Reshaping a minibinder against an archaeal integrase SAM-like domain protein

The target was the integrase SAM-like N-terminal domain-containing protein from Nanoarchaeota: MVKKSKKEGMGLEEIEKLWETIKPFLTKEALERLSNLKVAHTEKWLNAVIIIYQYIQRMLMTGKEVKIDERTLKNLLENLFKEEKRRPKIRFIH

The starting minibinder was: SDNEILKKIIKVFGNPGVNWPAPTMKLLAAILLRKVEARGPEKYPEEYRLLLRLKEEVKAGKSPKEVKRKIAKEARKLLERRRAQ

In silico complex, binder last:
Amino acid sequence: MVKKSKKEGMGLEEIEKLWETIKPFLTKEALERLSNLKVAHTEKWLNAVIIIYQYIQRMLMTGKEVKIDERTLKNLLENLFKEEKRRPKIRFIH
Amino acid sequence: SDNEILKKIIKVFGNPGVNWPAPTMKLLAAILLRKVEARGPEKYPEEYRLLLRLKEEVKAGKSPKEVKRKIAKEARKLLERRRAQ
């Protein structure tokens, strides 16, 4: 396989490595929710993995324990899910 | 005179109430090594050597708790020595 990392962002192989890295920091329920997202909305899952990894790195650098439960996951991904709800309906005059 | 990386090592590894398993210790080593490498390892030779030792000891299967304690102790000794100069 040819590398495609320049200016196109992270490739799927790189994201899969991040996915395996973040799994130990997730509760069972949070992991299940993300696994369902991977199947149902793969593009959202790709972005979610990156956001979660960045959060884990930031929190680890404080020297504190890190565990991401479902509530924390929801808060982290809140903005990711907001972008999709704006589809205007077309209305017809009578 | 730039102690930023050394102080970060102490902050990350210096809390005796927080312990991580080997995979997390490997991740912490990788994150800190990237920071040193981005700034130039020749600018932080003692920090770089300490972080490489951390990585090597975790890879060799040494106790994460003991590796953490040893790294924090060595980082504090380095900082104390630099302040005495």

Every structure and binding outcome here is a computer prediction, not a measurement.

We began with W20Y. The binder's W20 sat in a loop, resting against the target's L60 and G63. After the replacement, the binder was predicted to hold on far more loosely than the starting design did. The model could not place the mutant reliably, perhaps because tyrosine covers less surface than tryptophan.

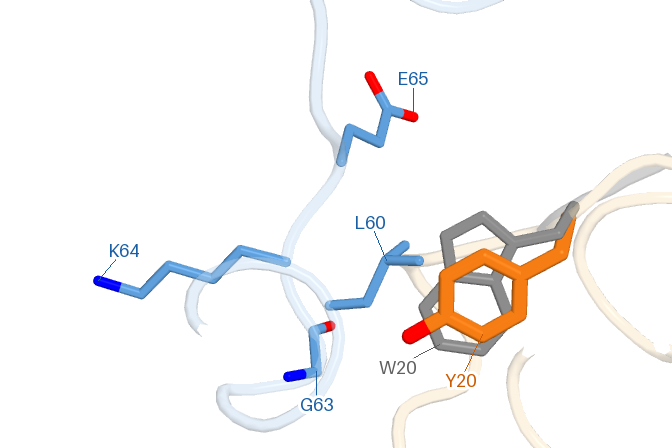
W20Y laid onto the earlier design's pose, with the old side chain gray, the new one orange and the target's L60, G63, K64 and E65 blue. Dashes in these pictures mark polar contacts in a single prediction; the text follows the consensus of the predictions, so the two can differ.

Next came T24S in helix 2, where threonine lay against the target's F25. Swapped into the starting design, it severely impaired predicted binding. No dependable pose emerged. Serine lacks threonine's methyl group, which may have mattered in this version of the binder.

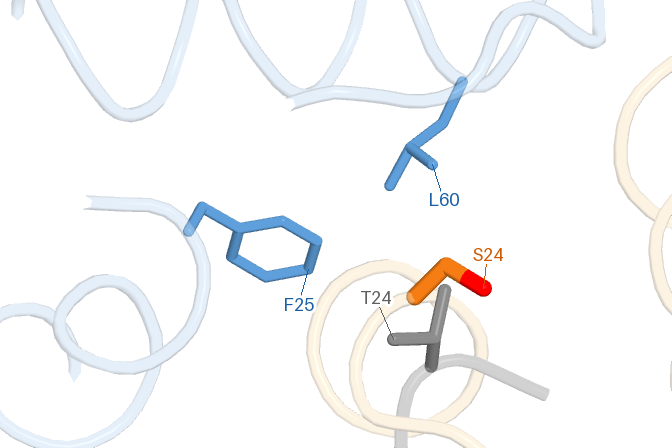
T24S with the target's F25 and L60.

A helical turn along, L28A shortened a leucine that leaned on the target's L60. If I had to sum up the prediction in a word, it would be better. Alanine only grazed the target's L60 and M61, so a small side chain may have let the helix settle more comfortably. This mutant became the current lead.

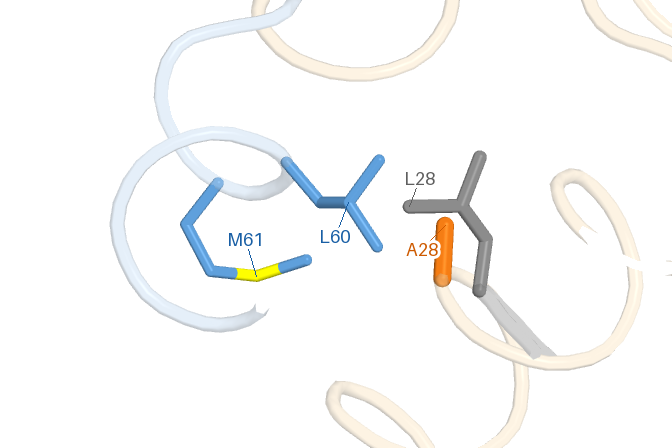
L28A with the target's L60 and M61.

V18Q replaced a loop valine that touched the target's K64 and E65. For this mutant, predicted binding was much lower. Glutamine kept only E65, and the binder's W20 lost the target's G63, although its L27 picked up Y53. The longer, polar side chain probably unsettled the loop.

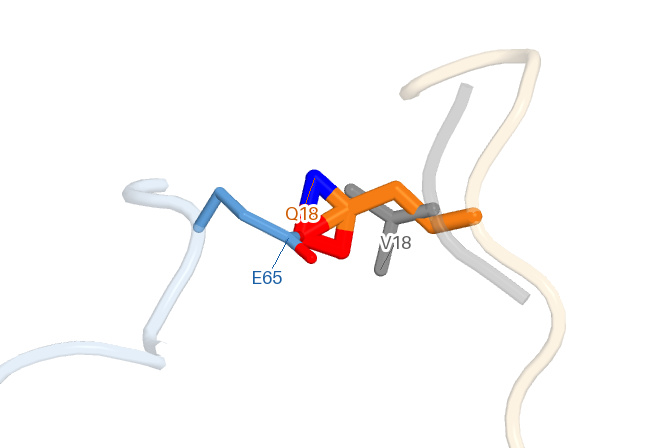
V18Q with the target's E65, the old binder laid onto the new pose.

K59E reversed a charge in the binder's helix 3, at a lysine with no lasting target contact. The computed verdict was improved binding. Glutamate made no lasting contact either, so the contacts did not explain the gain, though the target is rich in lysine and overall charge might have contributed. K59E joined L28A in the current lead.

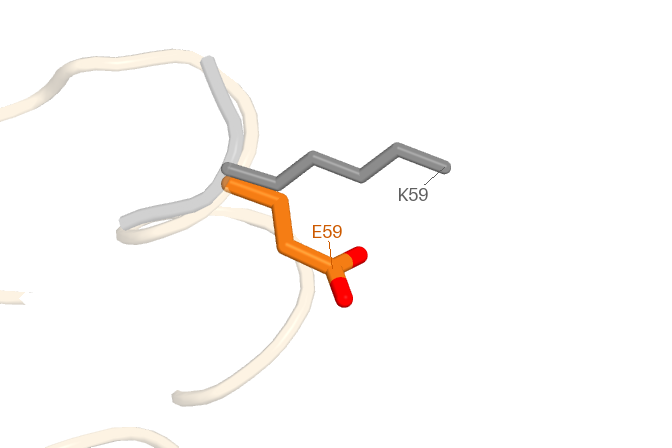
K59E, with no target residue close enough to draw.

Then we paired K11L with I31V. The binder's K11, in helix 1, lay against the target's T62, and its I31, in helix 2, against Q57 and M61. With both replacements, the modelled grip was far looser than the current lead's. The mutant had no trustworthy pose, and either change could have been responsible.

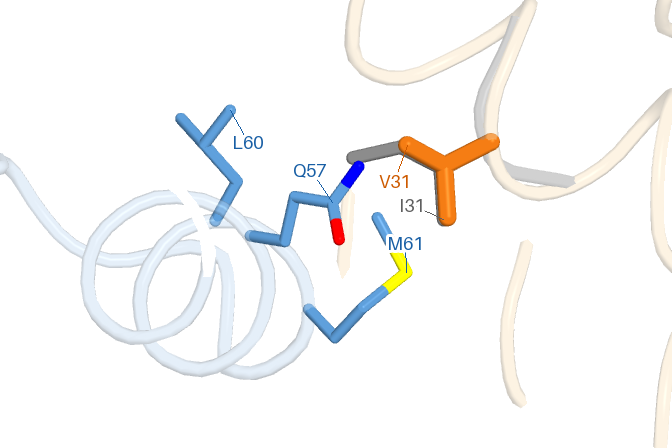
I31V laid onto the earlier design's pose, with the target's Q57, L60 and M61.

We returned to W20Y, now in the current lead, where tryptophan still met the target's L60 and G63. The change sharply impaired predicted binding. Tyrosine touched F25 and L60 and hydrogen-bonded to the backbone of K64, but it left G63, and the binder's N19 lost its backbone hydrogen bond to the target's E65. The smaller ring apparently seated the loop differently.

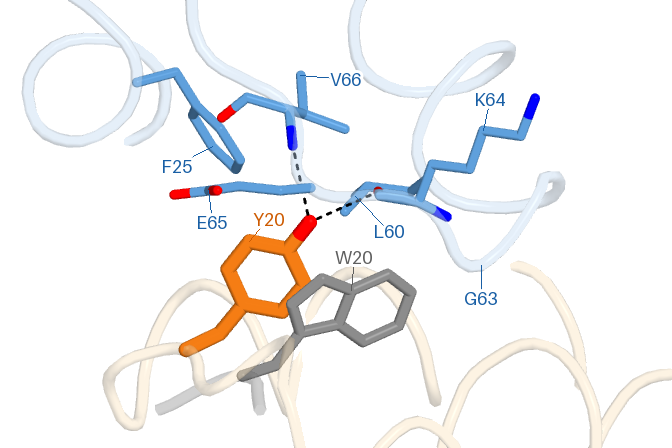
W20Y with the target's F25, L60, G63, K64, E65 and V66.

I31L moved the branch point of the side chain lying against the target's Q57 and M61. In a word, the prediction was worse. Leucine kept both partners, and the binder's K8 even closed in on M61. The contacts gave no clear reason, but isoleucine's shape may simply have fitted better.

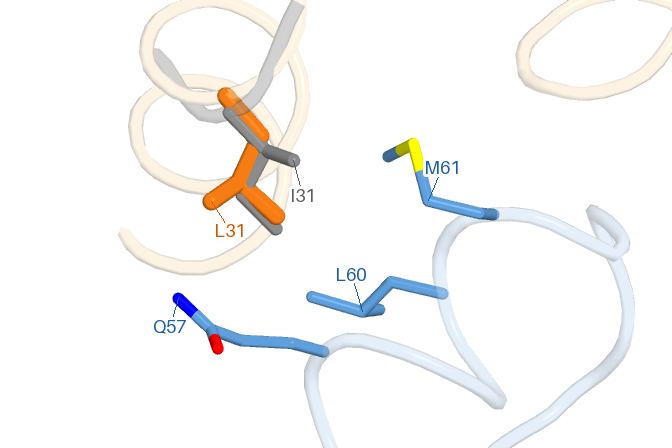
I31L with the target's Q57, L60 and M61.

A28M lengthened the alanine that skimmed the target's L60 and M61. Here, computed binding was far lower, and the model found no convincing pose. Together with the earlier result for leucine, this suggested that there was little room at position 28.

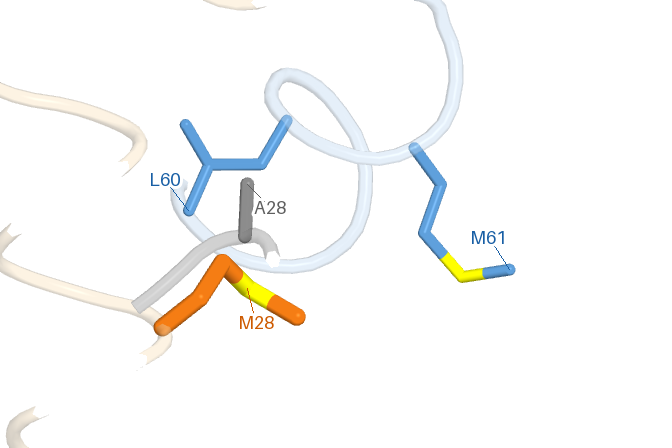
A28M with the target's L60 and M61.

K8L and R34A came together. The binder's K8, in helix 1, brushed the target's M61, while its R34, in helix 2, brushed Y53 and Q57. The predicted verdict was greatly reduced binding. Leucine still only brushed M61, and alanine had no lasting contact. Each replacement removed a long, charged hydrogen-bond donor, but their effects could not be separated.

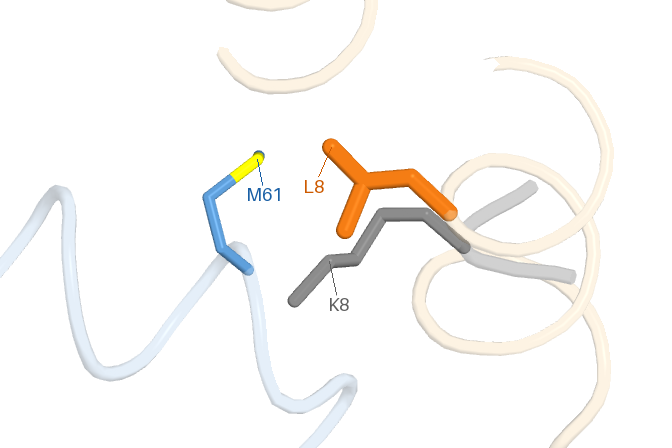
K8L with the target's M61.

Another pair was N15H with I31H. The binder's loop residue N15 lightly touched the target's G63, and its I31 rested on Q57 and M61. Afterwards, the binder was expected to hold on much more loosely than the current lead, and its placement was uncertain. A polar ring could be a poor partner for methionine, though N15H may also have contributed.

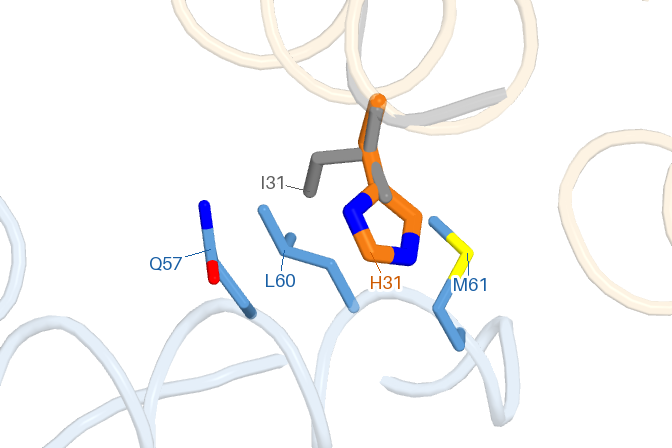
I31H laid onto the earlier design's pose, with the target's Q57, L60 and M61.

V12M enlarged a helix 1 valine that sat against the target's M61. Introduced into the current lead, it badly impaired modelled binding. Methionine reached both L60 and M61, but the binder's N19 lost its backbone hydrogen bond to the target's E65. The extra length may have pushed the neighbouring loop out of position.

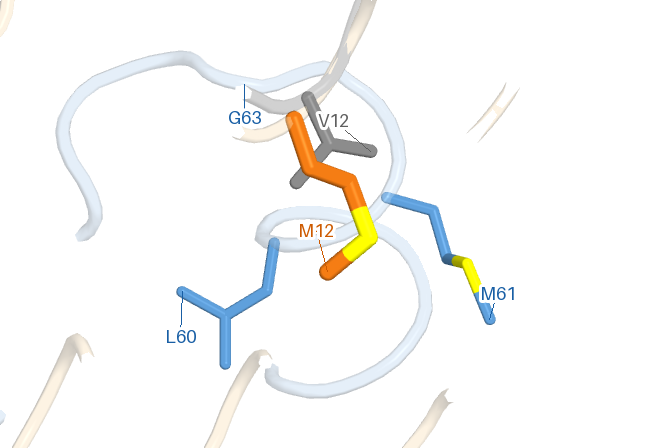
V12M with the target's L60, M61 and G63.

With A28K, lysine took the place of the alanine just touching the target's L60 and M61. My summary of that prediction would be much worse. No reliable pose was found. A long, charged side chain presumably suited this cramped, nonpolar spot poorly.

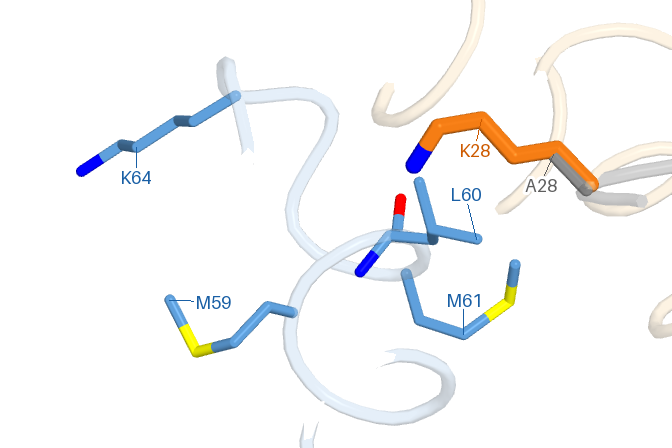
A28K laid onto the earlier design's pose, with the target's M59, L60, M61 and K64.

N19P changed the loop residue whose backbone hydrogen-bonded to the target's E65. For this replacement, predicted binding was far lower. Proline made no persistent contact. It has no backbone NH to donate and it restricts the chain's shape, and either could have disturbed the loop.

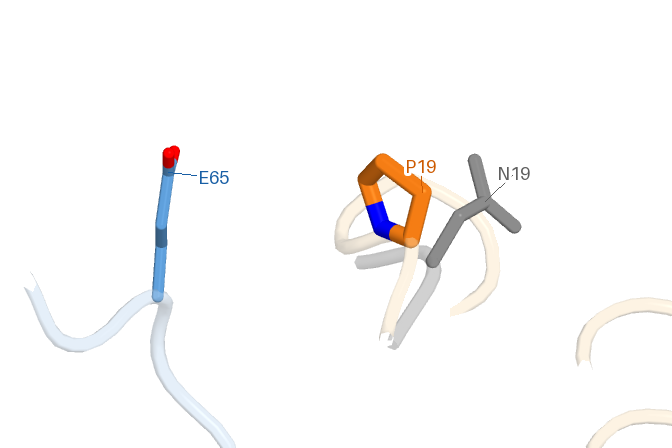
N19P with the target's E65.

N15D and R34E both introduced acids, where the binder's N15 had grazed the target's G63 and its R34 had grazed Y53 and Q57. The computed verdict was essentially unchanged binding. Aspartate had no regular partner, and glutamate lightly touched the target's I93 and H94 instead. The original contacts seemed dispensable, unless opposing effects cancelled. We kept the current lead.

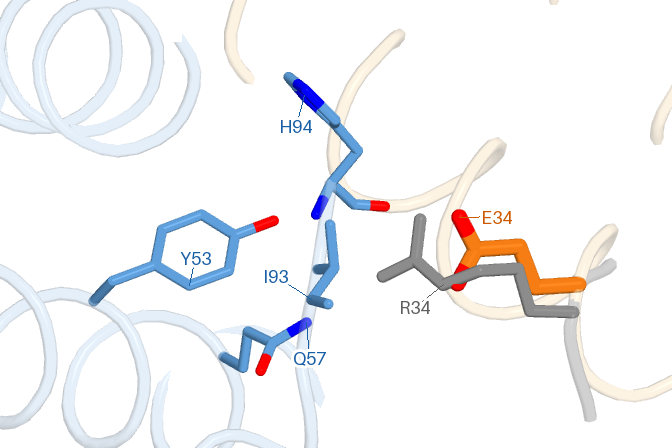
R34E with the target's Y53, Q57, I93 and H94.

L32W put a large ring in helix 2, where leucine met the target's M61. After this change, the predicted hold was far looser than the current lead's. Tryptophan still met M61, but the surroundings rearranged. The binder's V12 gained T62 and G63, and its W20 bonded to the K64 backbone, while its K11 lost T62, V18 lost K64 and N19 lost its bond to E65. The bulk probably forced a less favourable fit.

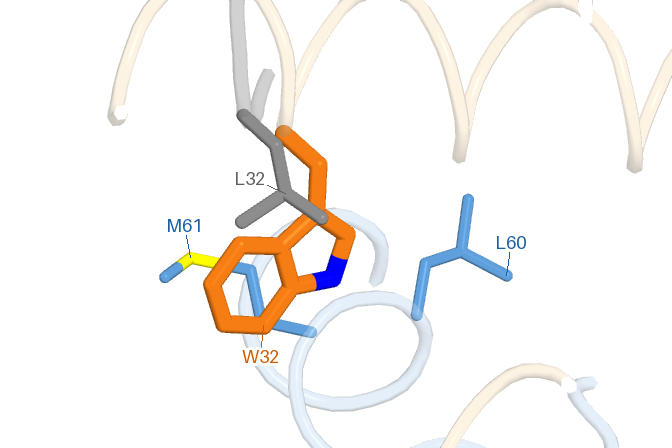
L32W with the target's L60 and M61.

T24S then reappeared alongside R39L, both in helix 2. The binder's T24 lay against the target's F25, and its R39 had no consistent target contact. Swapped into the current lead, the pair boosted predicted binding, and both were carried forward. Serine just skimmed F25 and L60, and leucine stayed clear of the target. The binder's K8 settled against M61 and hydrogen-bonded to its backbone, and W20 bonded to the backbone of K64, although V18 lost K64 and N19 lost its bond to E65. Since T24S alone had fared badly in the starting design, its effect may depend on the surrounding sequence, and neither replacement could take the credit.

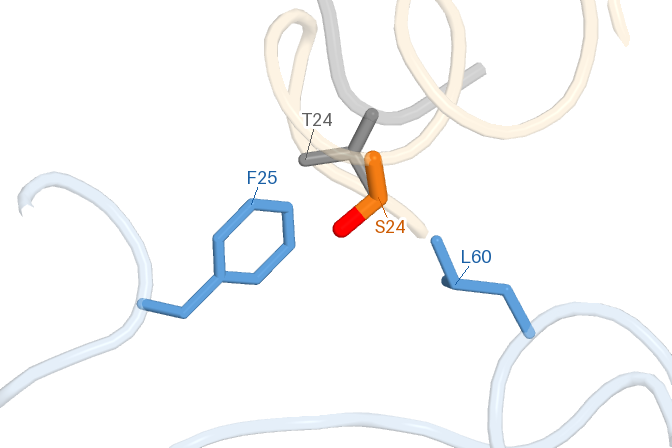
T24S with the target's F25 and L60.

We combined W20Y with E37K. By now the binder's W20 lay along the target's L60, G63, K64 and E65 and bonded to the K64 backbone, whereas its E37, in helix 2, had no lasting contact. Summed up briefly, the prediction was far worse, with no credible pose. The earlier W20Y mutants made tyrosine the likely cause, though E37K was never tested alone.

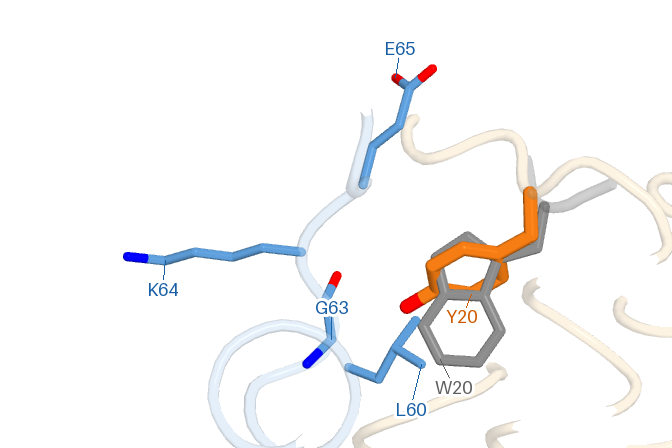
W20Y with the target's L60, G63, K64 and E65.

K68R kept the positive charge at a site in the binder's helix 4 that had no sustained target contact. For this mutant, modelled binding was much lower. Arginine also stayed off the target, yet the binder's W20 lost its hydrogen bond to the target's K64 backbone. The contacts did not explain how that effect arose.

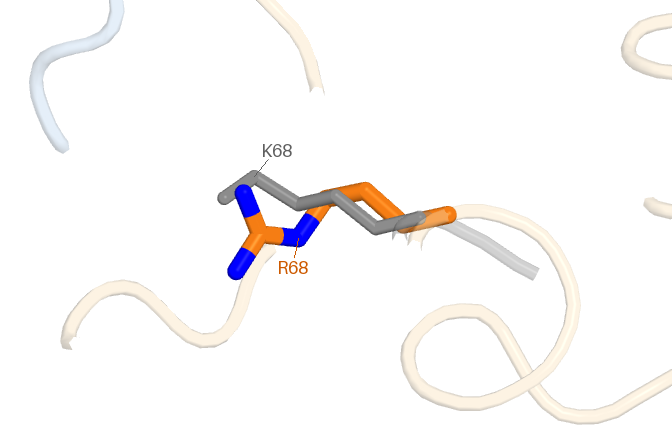
K68R, with no target residue close enough to draw.

The best design overall carried T24S, L28A, R39L and K59E. It had a confidently modelled interface and was predicted to bind far better than the start: SDNEILKKIIKVFGNPGVNWPAPSMKLAAAILLRKVEALGPEKYPEEYRLLLRLKEEVEAGKSPKEVKRKIAKEARKLLERRRAQ

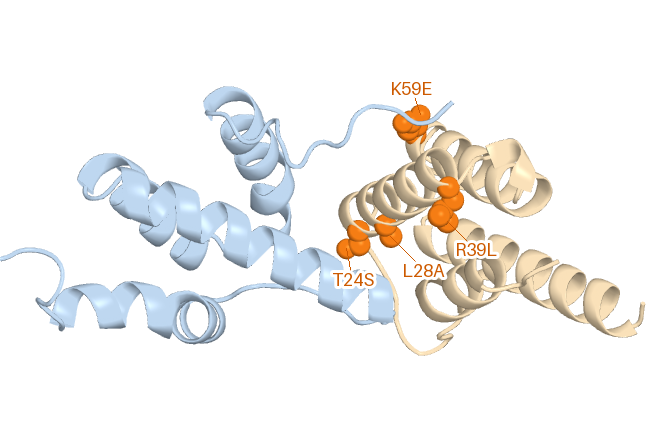
The final complex, with the target pale blue, the binder pale orange and the side chains that differ from the start as orange spheres.

So what did this target want? The predictions favoured a close, largely nonpolar fit around its L60 and M61. On the binder, that meant compact valine at 12, isoleucine at 31, leucine at 32 and a small alanine at 28. The binder's L27, never varied, covered the target's T21, F25, Y53 and L60, with P23 against the target's P24. In the binder's loop, the predictions favoured valine at 18 and tryptophan at 20, lying along the target's G63 to E65. Around the edge, the binder's K11 met T62, and hydrogen bonds joined its K8 to the M61 backbone, W20 to the K64 backbone and R34 to Y53, though arginine had seemed replaceable earlier.

The predictions argued against extra bulk at binder positions 12, 28 and 32, glutamine at 18, proline at 19, tyrosine at 20 and leucine at 31. They supported serine at 24 only in the later design with R39L, and they favoured glutamate at 59 and lysine at 68, even though neither position held a contact with the target.